A nanobody against dynein light chain

The surface of dynein light chain covered by this nanobody consisted of a beta strand, the loop leading into it and a neighboring helix. It offered exposed backbone for hydrogen bonding, with hydrophobic side chains set among charged ones. Every structure and binding effect described here came from computation rather than measurement.

Target sequence: MSDAKVESPAAANAPANGTKPVERKVVVKSVDMSDEMRTDAIKIITDAFDANTIEKDIAANIKRECDRKFGATWHVIVGRNFGSYVTHETKHFLFLYVDQTAVMIFKSG

Starting nanobody: QVQLQESGGGTVQPGGSLKLSCSAAPERLYILINVGWFRQAPGQEREFVAGINLVDGSTYYADSVKGRFTISRDNAMNAVYLQMNSVKAEDTAVYYCAATHYYRPTVDPSRYDYWGQGTQVTVSS

This is the structural model for those sequences.
Amino acid sequence: MSDAKVESPAAANAPANGTKPVERKVVVKSVDMSDEMRTDAIKIITDAFDANTIEKDIAANIKRECDRKFGATWHVIVGRNFGSYVTHETKHFLFLYVDQTAVMIFKSG
Amino acid sequence: QVQLQESGGGTVQPGGSLKLSCSAAPERLYILINVGWFRQAPGQEREFVAGINLVDGSTYYADSVKGRFTISRDNAMNAVYLQMNSVKAEDTAVYYCAATHYYRPTVDPSRYDYWGQGTQVTVSS
């Protein structure tokens, strides 16, 4: 591993319009999940934001990767300004924000 | 709310070793993304020393400490450590643990959301 700079060249000179944010804040709001699974899940979520811009596609990406890595069946909600009430398997729930976008993932079924 | 607590500071001889610890309460460190160590000597600005991304385990070092210091984490103990080896007089400073929600590593202290109170490290003969 080597030292890394805060500022990315892309962020400093990013094109106008339509570019994804270079820096992301990830704020965990609620967790019922092992430390290892949480670490893996956050990586899956951040990779999904790096690869997609539309919330539906981000959610699909996260769902597919969680099913693959942790076993079926995962449910994923990505968006802003939503209420939720869900039942999940013990130790299989994570709710966080990536910047201003809420992400809820849980296993049920 | 996250409160960071450093420990392990003290006096050490040149060429010696010291291990600093950083822990969080009441929240665990895993709600944070990057944890870093900064240091400040009298009359100088706070400078980045080393950082670790708690999601992927990646580590980052200032050039002045590469090969001498090692940052590590222990998720079971909810702690981040700075192992300081081959210390030099210029390592004398107050060492601060800091944490940020930013996913990408940062050496900019203004990007860190939480700070400990600091622990003094003094390298003297």
């Amino acid at each position: 591993m080597s030292d890394a700079k805060v500022e990315s060249p892309a962020a400093a000179n990013a094109p106008a319009n339509g570019t994804k944010p270079v820096e992301r804040k990830v704020v965990v709001k609620s967790v019922d999940m092992s430390d290892e699974m949480r670490t893996d899940a956050i990586k899956i979520i951040t990779d999904a934001f790096d690869a997609n811009t539309i919330e539906k596609d981000i959610a699909a990406n996260i769902k597919r990767e969680c099913d693959r890595k942790f076993g079926a069946t995962w449910h994923v909600i990505v968006g802003r300004n939503f209420g939720s009430y869900v039942t999940h398997e013990t130790k299989h729930f994570l709710f966080l924000y990536v910047d201003q976008t809420a992400v809820m993932i849980f296993k049920s079924g | 709310q996250v409160q960071l607590q450093e420990s392990g500071g003290g006096t050490v001889q040149p060429g010696g070793s010291l291990k600093l610890s950083c822990s969080a309460a009441p929240e665990r460190l895993y709600i944070l993304i990057n944890v870093g160590w900064f240091r400040q000597a009298p009359g100088q600005e706070r400078e980045f020393v080393a950082g670790i991304n708690l999601v992927d385990g990646s580590t980052y070092y200032a050039d002045s400490v590469k090969g001498r210091f090692t940052i590590s984490r222990d998720n079971a103990m909810n702690a981040v450590y700075l192992q300081m080896n081959s210390v030099k007089a210029e390592d004398t400073a107050v060492y601060y643990c800091a944490a940020t929600h930013y996913y990408r590593p940062t050496v900019d202290p203004s990007r860190y959301d939480y700070w400990g109170q600091g622990t003094q490290v003094t390298v003297s003969s």

Residues are numbered sequentially along each chain, without an antibody scheme. At the start, H101 and Y103 in the binder's CDR3 paired their backbones with target V26 and R24, while binder R111 and D113 formed salt bridges to target E23 and K25. CDR1 met both strand and helix, and CDR2 leaned on the helix. All mutations were in the binder, and each design was compared with the best one so far, called the baseline.

The first design combined Y103R and R104K in CDR3. Besides its backbone pairing, Y103 rested against target T46, whereas R104 only grazed target V22. The predictions made this pair a loser for binding, and it was dropped. The variant could not be placed reliably on the target. Trading a packed aromatic ring for a flexible cation seemed the likelier cause, since R104K was conservative.

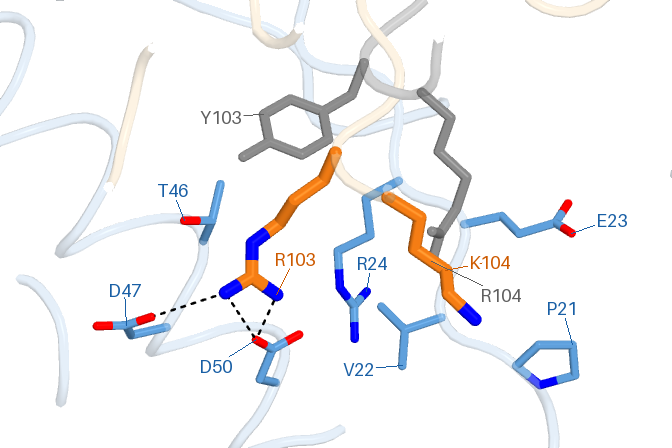
Y103R and R104K near target V22, R24 and T46, with old side chains gray, new ones orange and target residues blue. Here and below, any dashes link polar atoms that lie close in one sampled model; the text counts only contacts that most of the models share.

Next came T59I in CDR2 with R104Y and D113E in CDR3. T59 had no regular partner, R104 brushed target V22, and D113 paired with target K25. The mutant was expected to bind more avidly than the baseline, and replaced it. In a shifted pose, Y104 lay against target V22, E113 kept the salt bridge and I59 remained free. A ring may have suited the valine better than arginine had, though no mutation was tested alone.

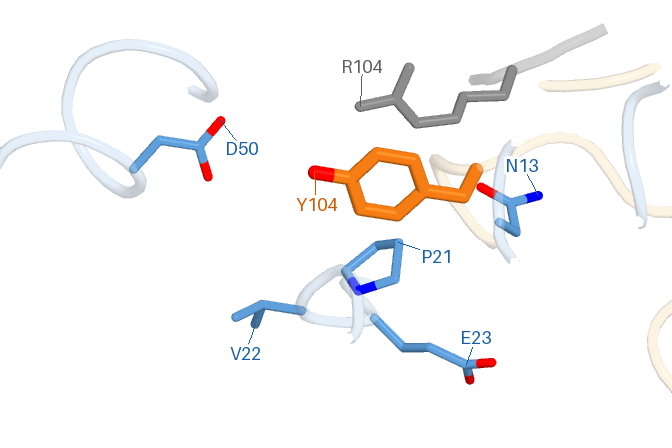
R104Y beside target P21, V22 and E23.

V55I, H101L and Y104P were then made together. V55 sat against I42 and K43 of the target helix, H101 lay along target K25, V26 and V27, and Y104 covered target V22. Engineered into the baseline, these mutations loosened predicted binding and were not kept. No dependable pose emerged. Proline restricts the backbone and lacks an amide hydrogen, so it may have disturbed this version of CDR3.

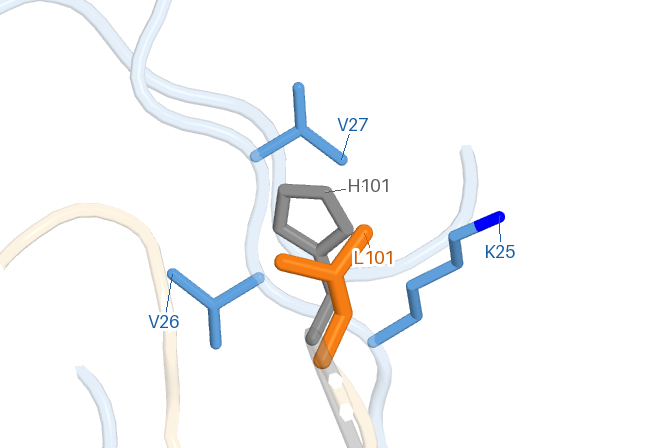
H101L alongside target K25, V26 and V27.

The following design took just V55I and H101L, altering the same helix and strand contacts while retaining Y104. Where these two were made, computed affinity climbed, giving a new baseline. I55 still met target I42 and K43, and L101 kept the contact with target K25 and the backbone bond to V26. Extra aliphatic surface plausibly suited the target's isoleucine and the hydrocarbon stems of its lysines. The comparison also identified Y104P as the liability in the preceding design.

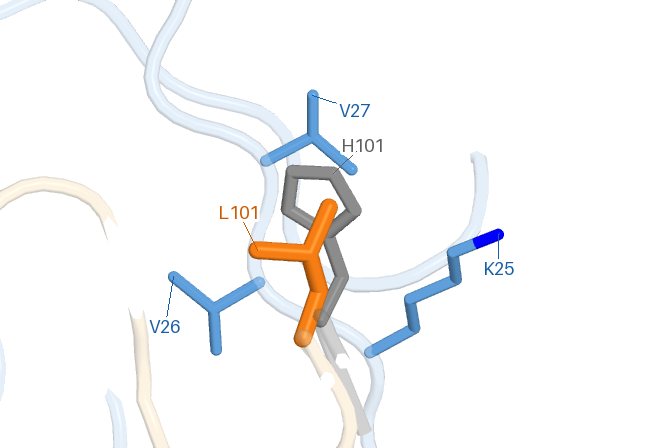
H101L at the target strand, K25 to V27.

Y60V, L101E and D108S followed. Y60 touched target P9, L101 lay on the target strand, and D108 had no lasting contact. With these in place, the model appeared to underperform the baseline by a wide margin, and the design was discarded. Its pose was unresolved. A carboxylate at position 101 may have paid heavily for shedding water, despite the nearby target K25, but loss of the Y60 ring could also have mattered.

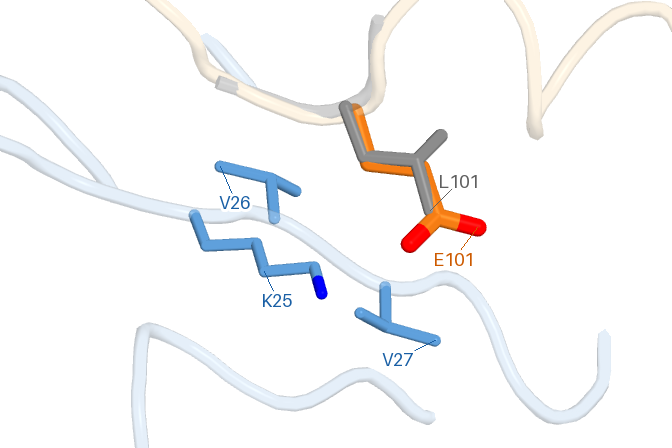
L101E, laid onto the earlier pose, with target K25, V26 and V27.

Another design paired L29F in CDR1 with D56S in CDR2. L29 stood clear of the target, while D56 leaned on target K43. Adding these mutations was predicted to make binding essentially no different, so the baseline stood. The pose moved, and neither new residue held a contact, suggesting that the aspartate had contributed little despite its positively charged neighbor.

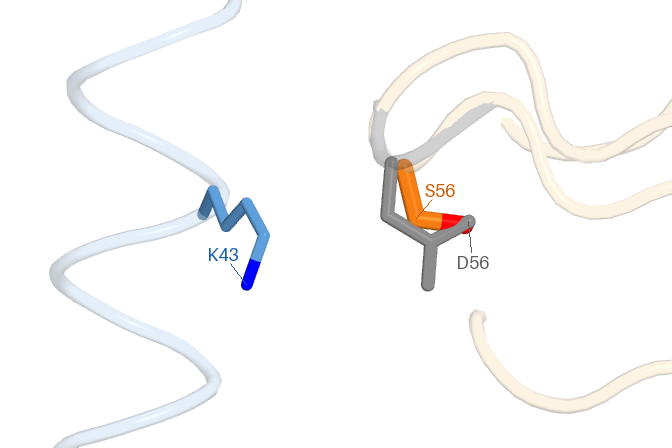
D56S and target K43.

V107T and E113A both fell in CDR3. V107 had no consistent partner, and E113 formed the salt bridge to target K25. The pair counted as a predicted loser for binding and was left behind. In the altered pose, neither T107 nor A113 engaged the target. The lost charge pair offered the simplest explanation, although an effect of threonine on loop shape could not be excluded.

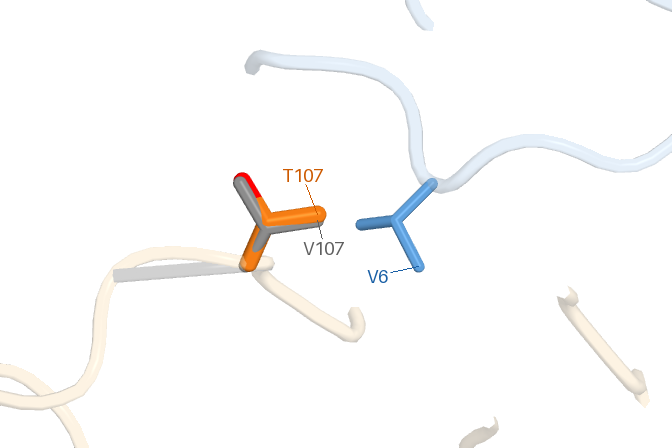
V107T and target V6, with the old binder laid onto the new pose.

Within CDR1, Y30S was combined with V35M. Y30 rested on target D35 and R38 and bonded to the latter through its backbone; binder V35 lay outside the interface. This mutant was expected to bind much as the baseline did, and was not adopted. S30 retained the bond to target R38. Because a backbone bond needs no particular side chain, the ring was apparently dispensable.

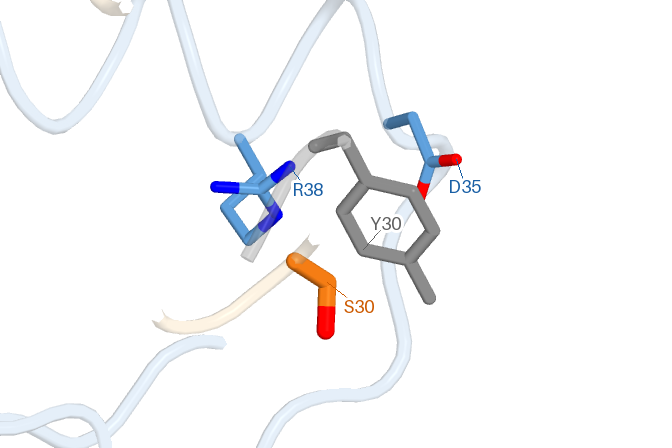
Y30S beside target D35 and R38.

L29F and Y30S then returned with P105I. L29 had no partner, Y30 met target D35 and R38, and P105 skimmed target A10. Built into the baseline, the mutations tightened modelled binding, and all were carried forward. S30 kept its backbone bond, while target N13 gained hydrogen bonds from the backbones of binder I105 and Y103 and contacts with binder S58 and Y104. Replacing proline frees an amide and relaxes the chain, a plausible source of the gain, but P105I was never tested alone.

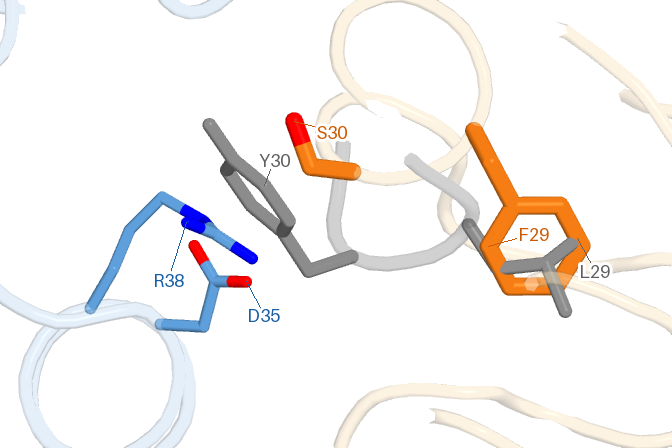
Y30S and L29F with target D35 and R38.

The next design carried Y102E and I105Y. Y102 lay across target E23 and K25, and the I105 backbone bonded to target N13. Where these mutations were made, predicted affinity fell steeply, and the baseline was retained. No trustworthy pose was found. Glutamate would have removed an aromatic surface and brought like charge toward target E23, while a tyrosine at 105 might have crowded the loop.

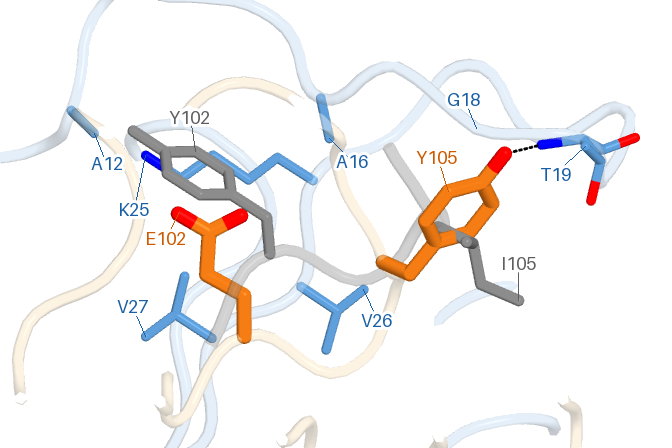
I105Y and Y102E with target A12, A16, T19 and K25.

CDR2 received L54Y, D56S and S58E. L54 just reached target T39, D56 bonded to target N13 and touched K43, and S58 nestled against target A12 and N13. So altered, the binder appeared in the model to fall far short of the baseline, and was set aside. Y54 gained nothing, E58 had no partner, and several contacts to target N13 vanished along with the bond to target R38. A new salt bridge from binder R28 to target D35 did not compensate. Glutamate may have fitted poorly where the small serine had been.

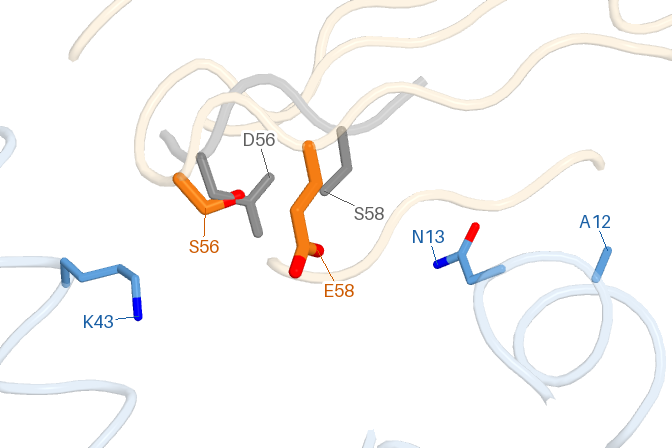
S58E and D56S near target A12, N13 and K43.

S58V, Y60H and Y104R came next. S58 adjoined target A12 and N13, Y60 met target P9, and Y104 touched target N13, A14 and V22 while bonding to D50. Adding the three made little difference to expected binding, and the baseline stayed. V58 and H60 disengaged, R104 made only glancing contacts, and the backbone bonds to target N13 disappeared. Those interactions were perhaps worth less than they looked.

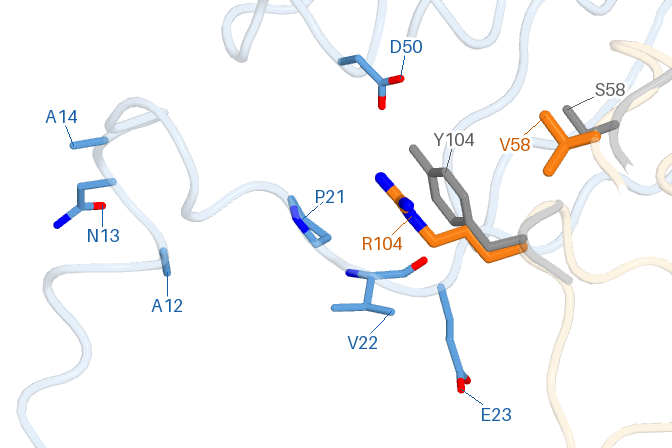
Y104R and S58V among target A12, N13, V22 and D50.

I33L was then paired with I59F. In CDR1, I33 pressed against target V26, while I59 lightly brushed target A12. On the predictions, this was a heavy loser for binding, and it went no further. The binder had no well-defined placement. The site at target V26 may have required the beta-branched shape of isoleucine, or phenylalanine may have been too bulky at 59.

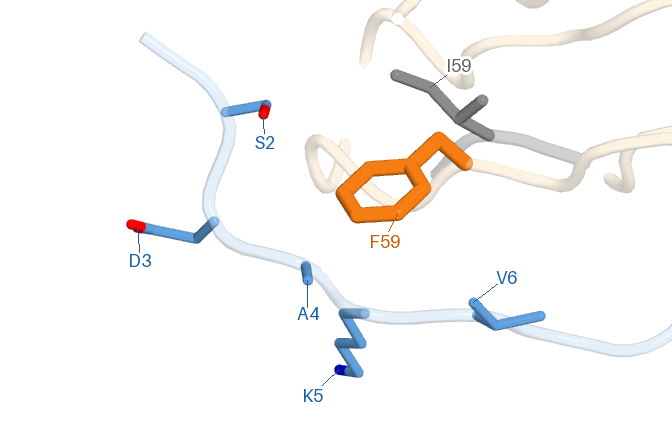
I59F with target residues S2 to V6.

A further design combined D56L and Y104G. D56 contacted target N13 and K43, and Y104 spanned target N13, A14, V22 and D50. The mutant was predicted to bind far less avidly than the baseline, which remained in place. Its position on the target was uncertain. Since a design with arginine at 104 had been tolerated, the flexibility of glycine or a greasy residue at 56 seemed a better explanation than loss of the ring itself.

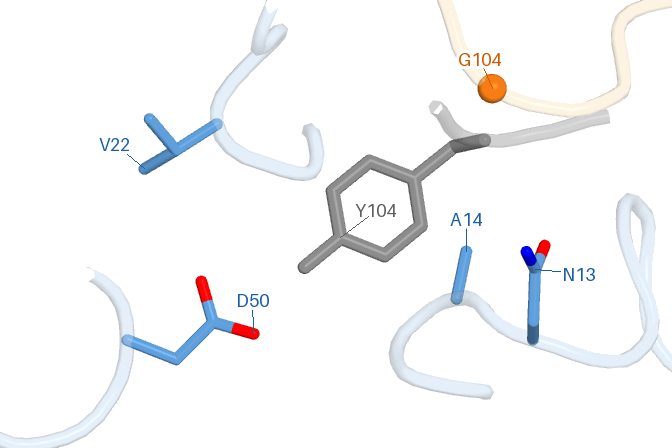
Y104G, laid onto the earlier pose, with target N13, A14, V22 and D50.

I33E and I55V changed the residue lying on target V26 and the one lying on target T39, I42 and K43, respectively. Introduced into the baseline, they greatly loosened computed binding and were rejected. No credible complex was obtained. Burying a charge against valine was probably costly, and the shorter side chain at 55 may have added to the damage.

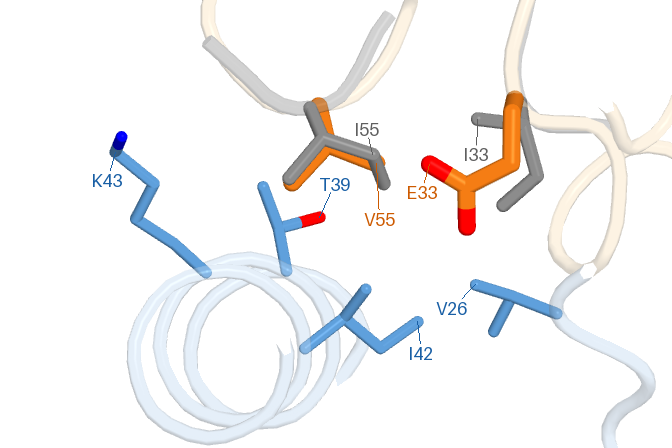
I55V and I33E, laid onto the earlier pose, with target V26, T39, I42 and K43.

R28S and N34G altered CDR1 residues that had no persistent contact with the target. Where they were made, predicted affinity rose, and this design became the baseline. Neither new residue engaged the target, and the pose shifted away from some contacts with target N13 and A14. The contacts did not explain the gain; a change in the preferred shape of CDR1 was one possibility.

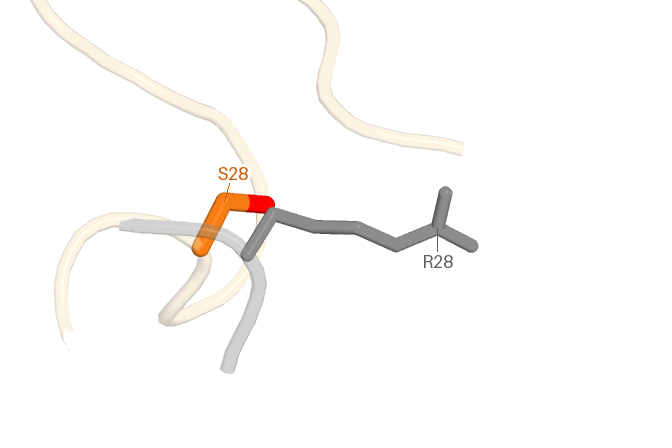
R28S, with no target residue close enough to be drawn.

I55V and L101H restored two starting residues. I55 lay against target T39, I42 and K43, and L101 touched target K25 while pairing with the V26 backbone. With both reversions in place, the modelled binder appeared to underperform the baseline badly, so I55 and L101 stayed. V55 no longer reached target T39, although H101 regained target V27 and a further hydrogen bond to V26. Hydrophobic fit may have outweighed that bond, since a polar ring must give up water to make it.

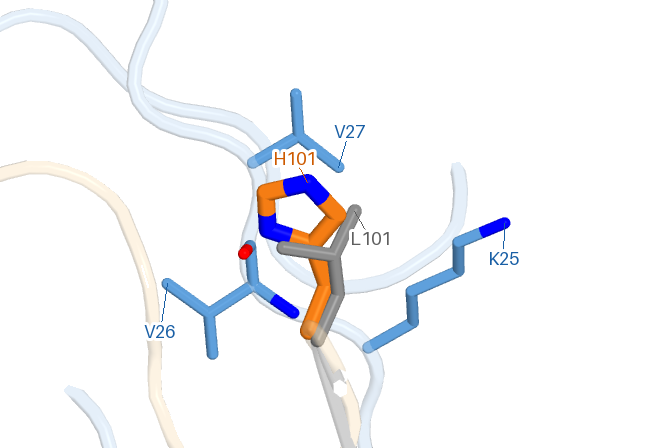
L101H at target K25, V26 and V27, with the old binder laid onto the new pose.

D56S, Y104P and D108R were then introduced together. D56 touched target K43, while in this baseline neither Y104 nor D108 had a stable partner. Adding them was predicted to make binding tighter, and they were kept. In the new pose, P104 rested on target E23, R108 formed a salt bridge to it, and S56 only grazed target K43. Binder Y103 gained contacts with target R24 and V26. Reversing the charge near target E23 was a plausible contributor, though not isolated. Proline, harmful earlier, may have been accommodated because its surroundings had changed, including the removal of the adjacent P105.

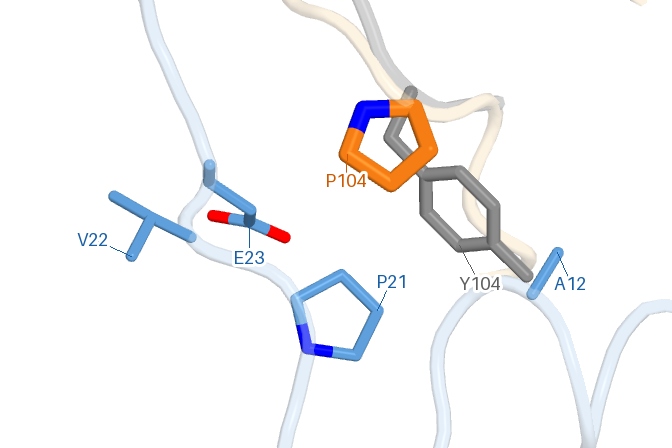
Y104P near target P21, V22 and E23, with the old binder laid onto the new pose.

This last design was the best overall, with a confidently modelled interface and predicted binding far better than at the start. Relative to the starting nanobody, it carried R28S, L29F, Y30S, N34G, V55I, D56S, T59I, H101L, R104P, P105I, D108R and D113E.

Final nanobody: QVQLQESGGGTVQPGGSLKLSCSAAPESFSILIGVGWFRQAPGQEREFVAGINLISGSIYYADSVKGRFTISRDNAMNAVYLQMNSVKAEDTAVYYCAATLYYPITVRPSRYEYWGQGTQVTVSS

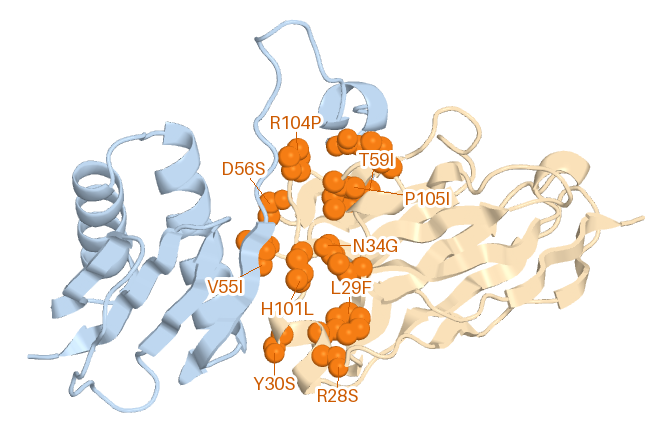
The final complex, with the target pale blue, the binder pale orange and side chains that differ from the start as orange spheres.

The predictions favored a binder whose CDR3 paired its backbone with target V26 and R24 through positions 101 and 103. Tyrosine at 103 also reached target T46 and D50, tying the strand contact to the helix, and tyrosine at 102 lay on target K25. Aliphatic side chains were preferred around this pairing: leucine at 101 together with isoleucine at 55, the latter against target I42 and K43, and isoleucine at 33 against target V26. At the rim, arginines at 108 and 111 complemented target E23, and binder Y60 covered target P9 and A12. Position 30 seemed to need only its backbone, and the best residue at 104 depended on the surrounding loop.

The predictions disfavored designs that put glutamate at the packing positions 33, 101 or 102, arginine at 103 or glycine at 104, or that removed the acid at 113 while it paired with target K25. Each of those mutations came with others, so the safest inference was the general one: keep the backbone pairing, surround it with well-fitted uncharged side chains, and reserve charge for the edge, opposite a complementary partner.